# Nanobody substitutions against an Allomuricauda helix-turn-helix regulator

The target was a helix-turn-helix transcriptional regulator from Allomuricauda, possibly just one domain of it.

Target sequence: MADKRSIETFQDVATYLKEWRKGNNISQEEFSRFAKVQRTWYSKIERGQAENITLNSLLKLLNEMGCELVIKDTHA

Starting nanobody (numbered sequentially along the chain): QVQLVESGGGLVQAGGSLRLSCAASGSVSSNAIMGWYRQAPGKQRELVAAISGSGNTYYADSVKGRFTLSRDNAKNTVYLQMNSLKPEDTAVYYCNVFTGYEYWGQGTQVTVSS

All structures and effects on binding here were computed, and none was measured.

## 1. I33R, Y58H and F98S

In the starting binder, Ile33 of CDR1 rested against the target's Trp20, Phe34 and Met65. Tyr58 of CDR2 touched target Glu30, Arg33 and Phe34, and Phe98 of CDR3 met target Trp20, Asn24 and Ile26.

For the I33R/Y58H/F98S variant, predicted binding strength shrank, so the starting design stayed. The model could not place this binder reliably. Making three greasy side chains more polar probably suited the hydrophobic patch poorly, though none can be blamed individually.

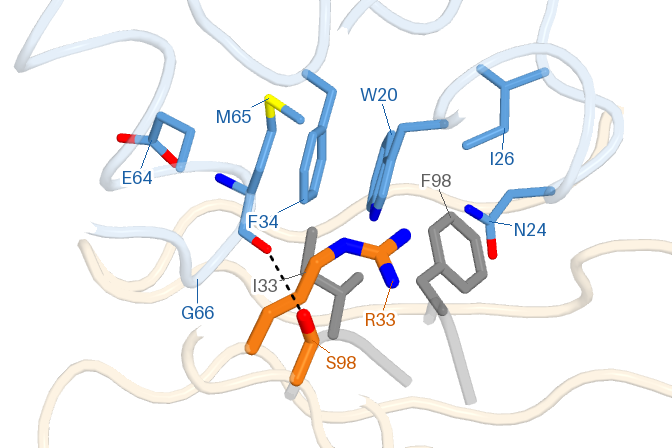
I33R and F98S near target Trp20, Phe34 and Met65, with old side chains gray, new ones orange and target residues blue. In every panel, a dashed line is a polar contact in that particular model; the text follows the consensus of the predictions, so the two can differ.

## 2. T99H

Thr99 in CDR3 hydrogen-bonded through its backbone to target Asn24. The binder was altered by T99H, and its predicted grip stayed about as it was, so threonine was kept.

The histidine lay against target Trp20 and hydrogen-bonded to it and to Tyr16. Polar groups pay to shed water, which may explain why the new bonds brought no net gain.

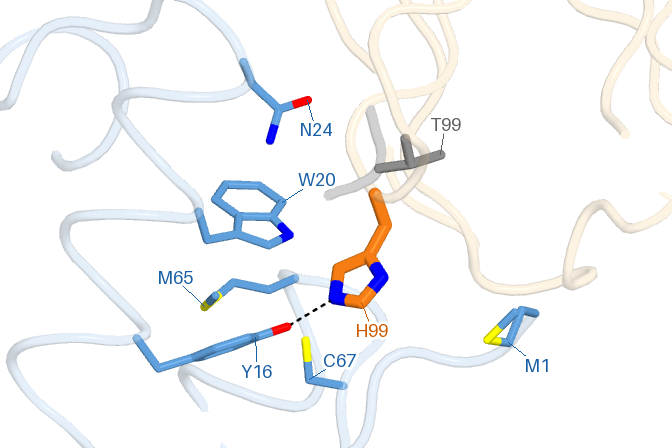
T99H with target Tyr16, Trp20 and Asn24.

## 3. V97I

Val97 in CDR3 only grazed target Asn24. The binder bearing V97I was predicted to engage about as tightly as the best design so far, and was not adopted.

Isoleucine made the same glancing contact, so its extra carbon apparently found nothing to fill.

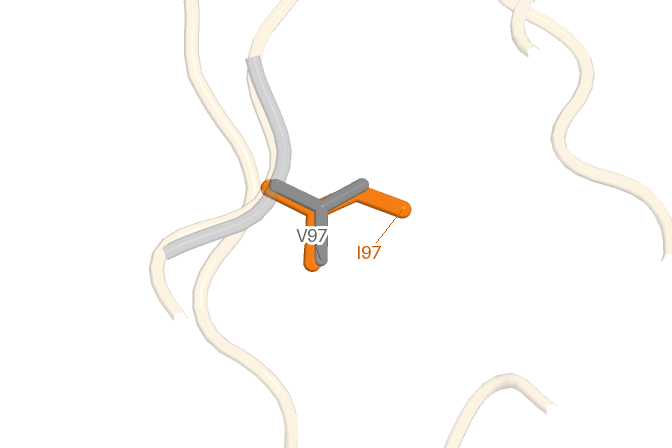
V97I, with no target residue close enough to be drawn.

## 4. N31D

Asn31 in CDR1 lightly brushed Gly66 in a target loop. N31D seemed to help predicted binding, and this became the best design so far.

Aspartate made only faint contact with target Asn63 and Gly66, but the whole binder shifted. Framework Tyr37 traded a hydrogen bond to the backbone of target Asn24 for one to its side chain, and both Tyr37 and framework Leu47 settled against that residue. Binder Ile33 left target Trp20, and Tyr58 left target Arg33. The gain may have come from this reseating, since the aspartate's own contacts do not explain it.

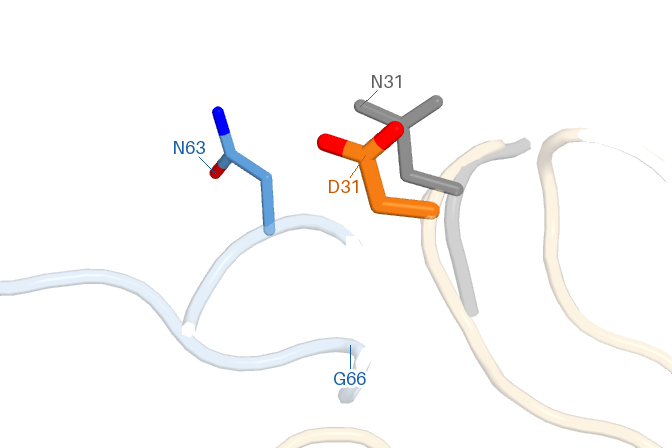
N31D near target Asn63 and Gly66, with the two binders overlaid.

## 5. E102Y

Glu102 in CDR3 had only marginal contact with target Met1 and Trp20. For E102Y, the model expected binding to rise, and the substitution was carried forward with N31D.

Tyrosine packed against target Trp20 and hydrogen-bonded to both Trp20 and Asn24. It likely suited this helix face because its ring could cover the indole while its hydroxyl found polar partners.

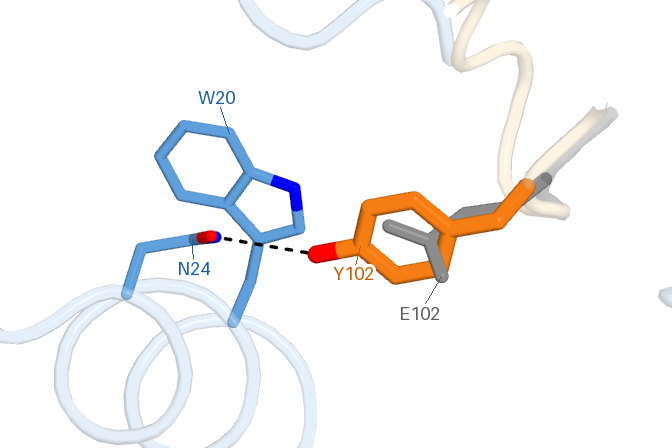
E102Y with target Trp20 and Asn24.

## 6. D31N, Y58L and Y101V

The binder's Asp31 skimmed target Asn63 and Gly66, Tyr58 now lay on target Ile26, Glu30 and Phe34, and Tyr101 of CDR3 touched target Asp3. For the D31N/Y58L/Y101V variant, predicted binding strength grew. All three were carried forward alongside E102Y, undoing N31D.

The restored Asn31 packed on target Asn63 and Gly66, hydrogen-bonding to the Asn63 side chain and the backbones of Asn63 and Cys67. Leu58 and Val101 kept their predecessors' partners. Framework Lys64 gained a salt bridge to target Glu30, while binder Ala50 drew away from target Phe34. An amide can donate hydrogen bonds that aspartate cannot, which plausibly mattered in the shifted pose, but this design did not separate the three contributions.

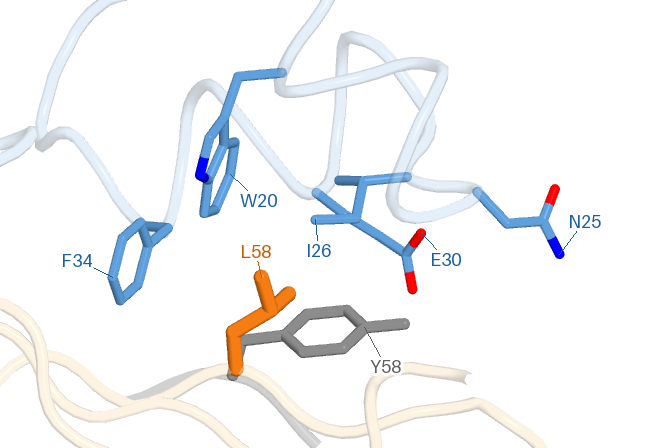
Y58L with target Ile26, Glu30 and Phe34.

## 7. L58A, Y59F and G100S

The binder's Leu58 covered target Ile26, Glu30 and Phe34, while neighboring Tyr59 hardly reached Glu30. Gly100 of CDR3 used its backbone to hydrogen-bond to target Tyr16 and the backbone of Gly66.

The binder was altered by L58A, Y59F and G100S, and its predicted grip loosened greatly, so design 6 stayed. No dependable pose emerged. Lost hydrophobic bulk at 58 or crowding at 100 could each have been responsible.

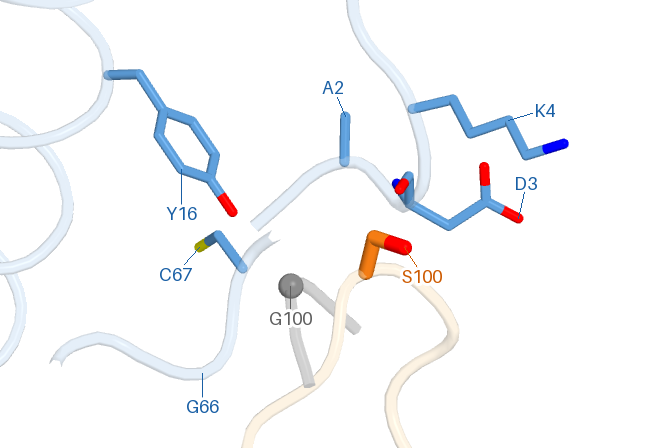
G100S overlaid on the earlier pose, near target Asp3, Tyr16 and Gly66.

## 8. N31P, T57I and L58M

The binder's Asn31 bonded to target Asn63 and Cys67, Thr57 of CDR2 grazed target Phe34, and Leu58 sat on target Ile26, Glu30 and Phe34. The binder bearing N31P, T57I and L58M was predicted to engage far less tightly than the best design so far, and was dropped.

Pro31 kept only its packing on target Asn63, Ile57 remained peripheral, and Met58 lost target Glu30. New contacts from binder Ile33, Ala50 and Ser52 did not compensate. Proline has no hydrogen-bond donor and restricts the loop, making it a likely but unconfirmed cause.

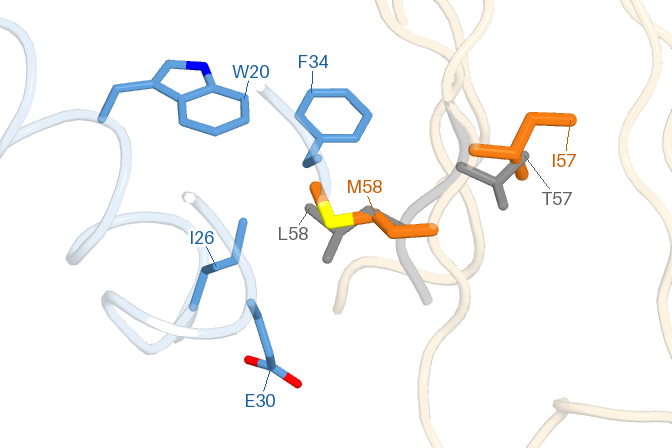
L58M and T57I near target Ile26, Glu30 and Phe34.

## 9. F98R

The binder's Phe98 leaned on target Trp20. F98R seemed to hurt predicted binding badly, and phenylalanine stayed.

Arginine hydrogen-bonded to target Tyr16 and the backbone of Met65 but gave up Trp20. Binder Asn31 also lost target Gly66 and Cys67, and Gly100 lost its bond to target Tyr16. The new bonds were probably poor payment for removing a ring and bringing a charge into a largely hydrophobic site.

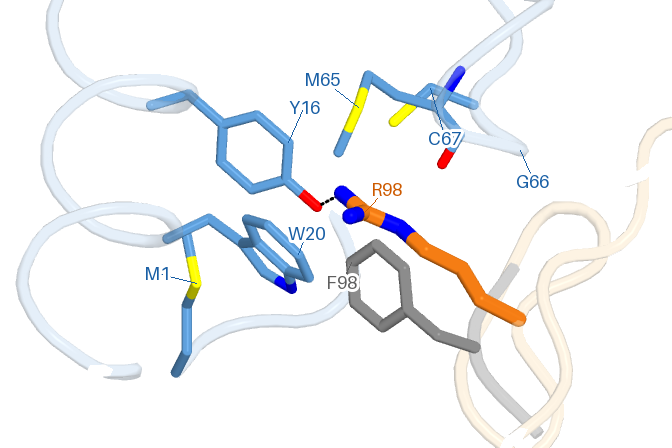
F98R with target Tyr16, Trp20 and Met65.

## 10. I33Y

The binder's Ile33 nestled against target Phe34 and Met65. For I33Y, the model expected binding to fall steeply, so isoleucine was kept.

Tyrosine reached target Trp20, Asn24, Ile26 and Phe34 but left Met65. Binder Ser52 gained a bond to target Glu64, while Asn31 lost its packing on target Asn63 and Gly66 and its bond to the Asn63 backbone. The larger ring may have levered CDR1 out of place.

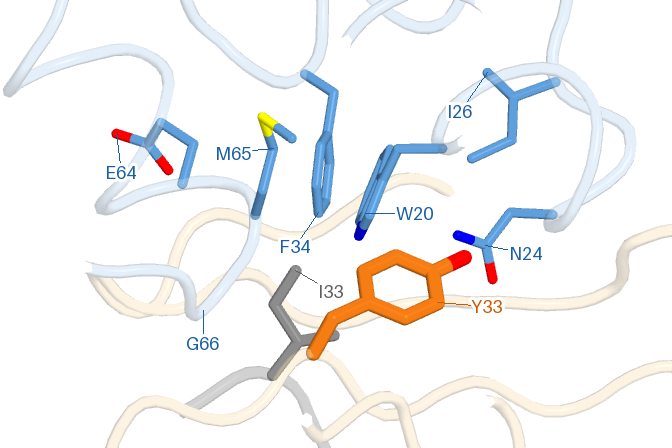
I33Y among target Trp20, Ile26, Phe34 and Met65.

## 11. F98Y

The binder's Phe98 had target Trp20 as its packing partner. For the F98Y variant, predicted binding strength persisted at about the same level, and design 6 remained the reference.

Tyrosine kept the Trp20 contact and hydrogen-bonded to target Tyr16, while binder Gly100 lost its own bond to that residue. This looked like an even trade, with the aromatic ring preserving what arginine had lost.

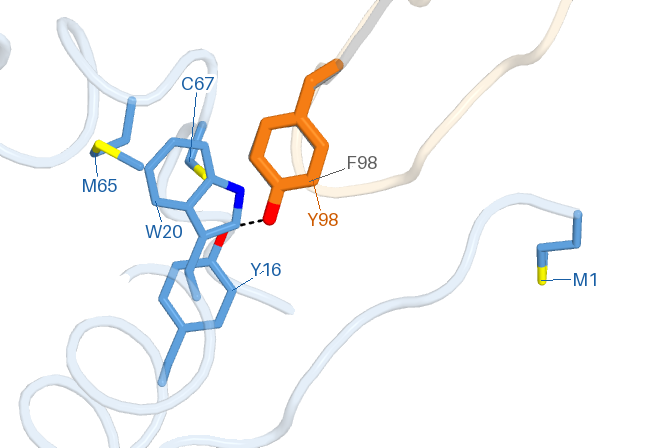
F98Y with target Tyr16 and Trp20.

## 12. S54M, L58R and G100N

Ser54 in CDR2 hydrogen-bonded to target Glu64, Leu58 lay across target Ile26, Glu30 and Phe34, and Gly100 bonded to target Tyr16 and Gly66. The binder was altered by S54M, L58R and G100N. Its predicted grip loosened sharply, and all three were discarded.

The resulting pose was too uncertain to interpret. Removing a hydroxyl, putting a charge by a hydrophobic patch and enlarging a glycine could each have contributed.

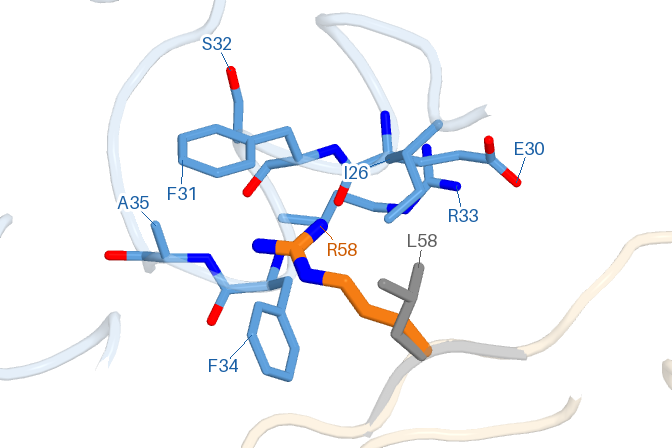
L58R overlaid on the earlier pose, near target Ile26, Glu30 and Phe34.

## 13. G100A

The binder's Gly100 made backbone hydrogen bonds to target Tyr16 and Gly66. The binder bearing G100A was predicted to engage much less tightly than the best design so far, so glycine stayed.

Alanine touched target Asp3 and Tyr16, but both backbone bonds vanished and the binder shifted, costing Asn31 its hold on target Asn63. Even a methyl group seemed to prevent the close approach or backbone shape that glycine allowed.

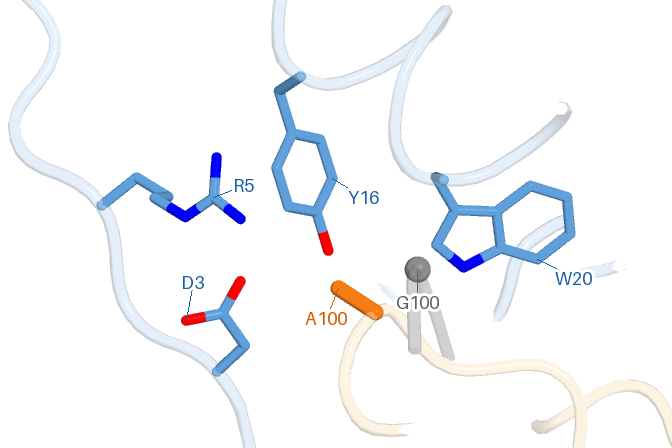
G100A near target Asp3 and Tyr16, with the two binders overlaid.

## 14. T57V

The binder's Thr57 sat at the fringe of target Phe34. T57V seemed to do essentially nothing to predicted binding and was not retained.

Valine, similar in shape, stayed just as peripheral, suggesting that the threonine hydroxyl contributed little.

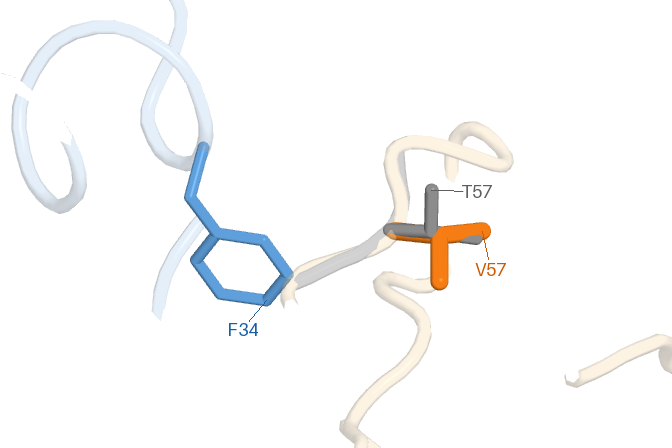
T57V beside target Phe34.

## 15. G100Q

Gly100 held the binder's CDR3 backbone against target Tyr16 and Gly66. For G100Q, the model expected binding to fall a long way, and the substitution was rejected.

Glutamine packed on target Asp3, Tyr16 and Trp20. As with alanine, the backbone bonds disappeared, the pose moved and binder Asn31 let go of target Asn63. Two such different side chains behaving alike suggested that the problem was having a side chain here at all.

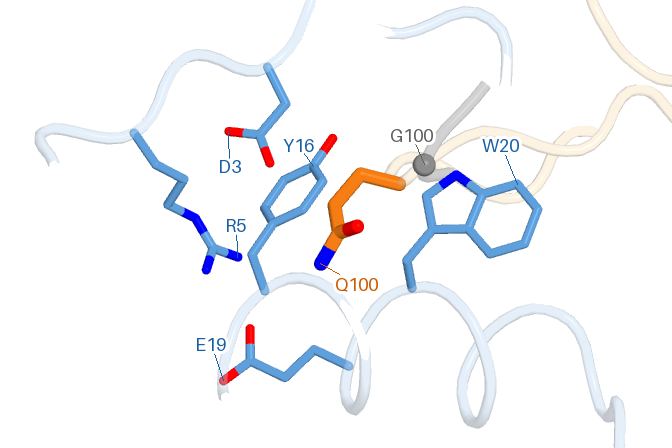
G100Q near target Asp3, Tyr16 and Trp20, with the two binders overlaid.

## 16. F98V

The ring of the binder's Phe98 rested on target Trp20. For the F98V variant, predicted binding strength shrank, and phenylalanine again stayed.

Valine touched target Gly66 instead. Binder Tyr102 picked up target Asp3 and Tyr16, but Asn31 lost target Gly66 and Cys67, and Gly100 lost its Tyr16 bond. Hydrophobicity alone was apparently insufficient, since only the aromatic residues held Trp20 from this position.

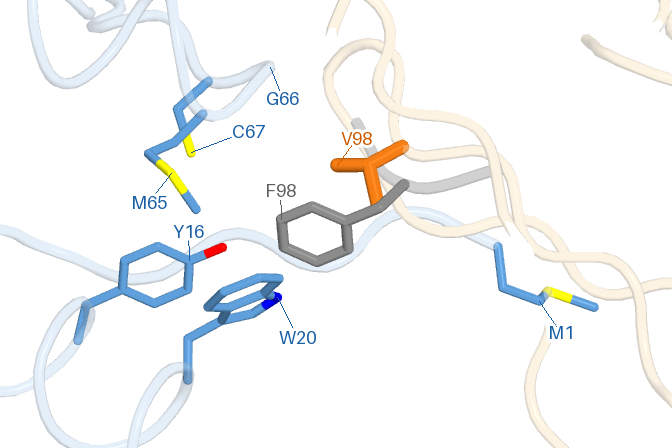
F98V with target Trp20 and Gly66.

## 17. A50N, L58R and Y59Q

In CDR2, Ala50 scarcely touched target Phe34, Leu58 packed on target Ile26, Glu30 and Phe34, and Tyr59 brushed target Glu30. The binder was altered by A50N, L58R and Y59Q, and its predicted grip loosened drastically, leaving design 6 in place.

The model found no convincing arrangement. Added polarity around target Phe34 was a plausible cause, though the substitutions cannot be judged separately.

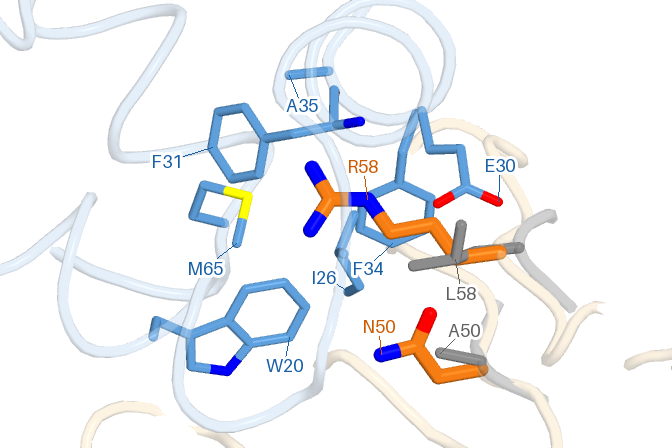
L58R and A50N overlaid on the earlier pose, near target Ile26, Glu30 and Phe34.

## 18. L58Y

The binder's Leu58 spanned target Ile26, Glu30 and Phe34. The binder bearing L58Y was predicted to engage about as tightly as the best design so far, and leucine was kept.

Tyrosine covered the same residues, and binder Ala50 regained target Phe34. Either large side chain seemed adequate, so the gain in design 6 more likely came from D31N, Y101V or both.

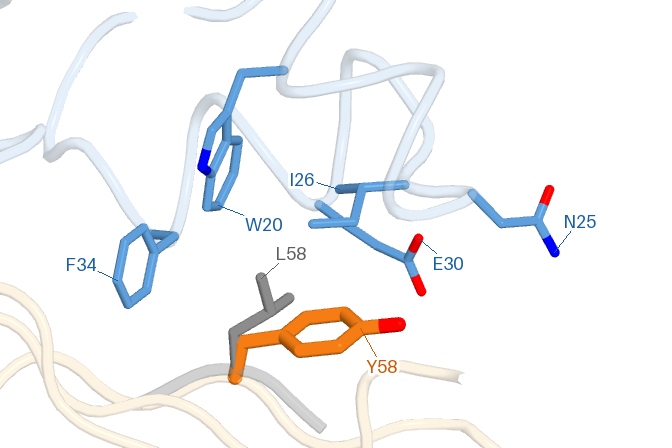
L58Y with target Ile26, Glu30 and Phe34.

## 19. L58T

The binder's Leu58 lay against Ile26 in a target loop and Glu30 and Phe34 in the following helix. L58T seemed to hurt predicted binding severely and was not adopted.

No trustworthy pose remained. Threonine was probably too short and polar to cover the surface that leucine and tyrosine both reached.

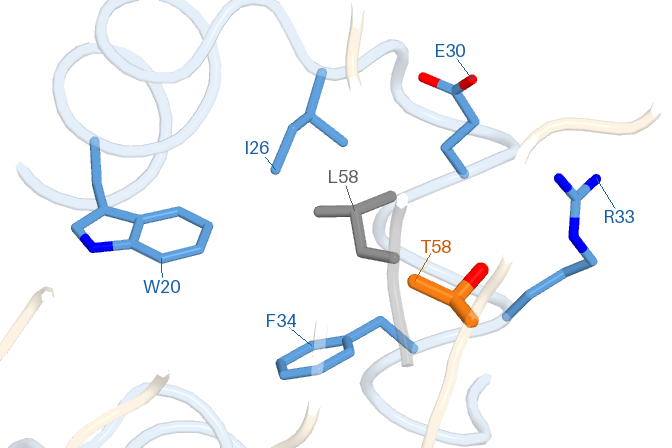
L58T overlaid on the earlier pose, near target Ile26, Glu30 and Phe34.

## What this target wants from a binder

The best overall was design 6, which differed from the start by Y58L, Y101V and E102Y. Its predicted binding was far stronger than the starting design's, with moderate confidence in the modelled interface.

Final sequence: QVQLVESGGGLVQAGGSLRLSCAASGSVSSNAIMGWYRQAPGKQRELVAAISGSGNTLYADSVKGRFTLSRDNAKNTVYLQMNSLKPEDTAVYYCNVFTGVYYWGQGTQVTVSS

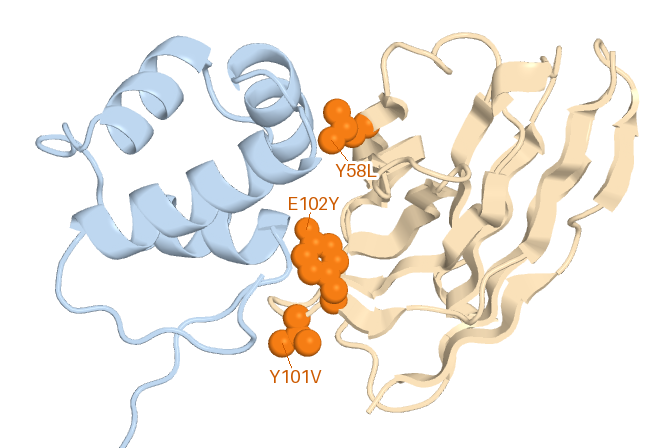
The final complex, with the target pale blue, the binder pale orange and side chains that differ from the start as orange spheres.

The predictions favored hydrophobic cover for the target's Trp20 and Phe34. At Trp20, that meant phenylalanine or tyrosine at binder position 98, plus tyrosine at 102, which also bonded to target Asn24. Around Phe34, it meant leucine or tyrosine at binder position 58 and isoleucine over the bulkier tyrosine at 33.

They also favored a close polar fit around target Asn63 to Cys67, with glycine at binder position 100 and, in the final pose, asparagine at 31. Binder Tyr37, Ser54 and Lys64 supplied further bonds to target Asn24, Glu64 and Glu30, respectively, though their importance was not tested individually. Conservative substitutions at binder positions 57 and 97, and histidine at 99, made little difference.

The predictions argued against a side chain at binder position 100, arginine or valine at 98, and a short polar residue at 58. Extra contacts did not pay when they came at the expense of the Trp20 packing or the backbone hydrogen bonds along the target's Asn63 to Cys67 stretch.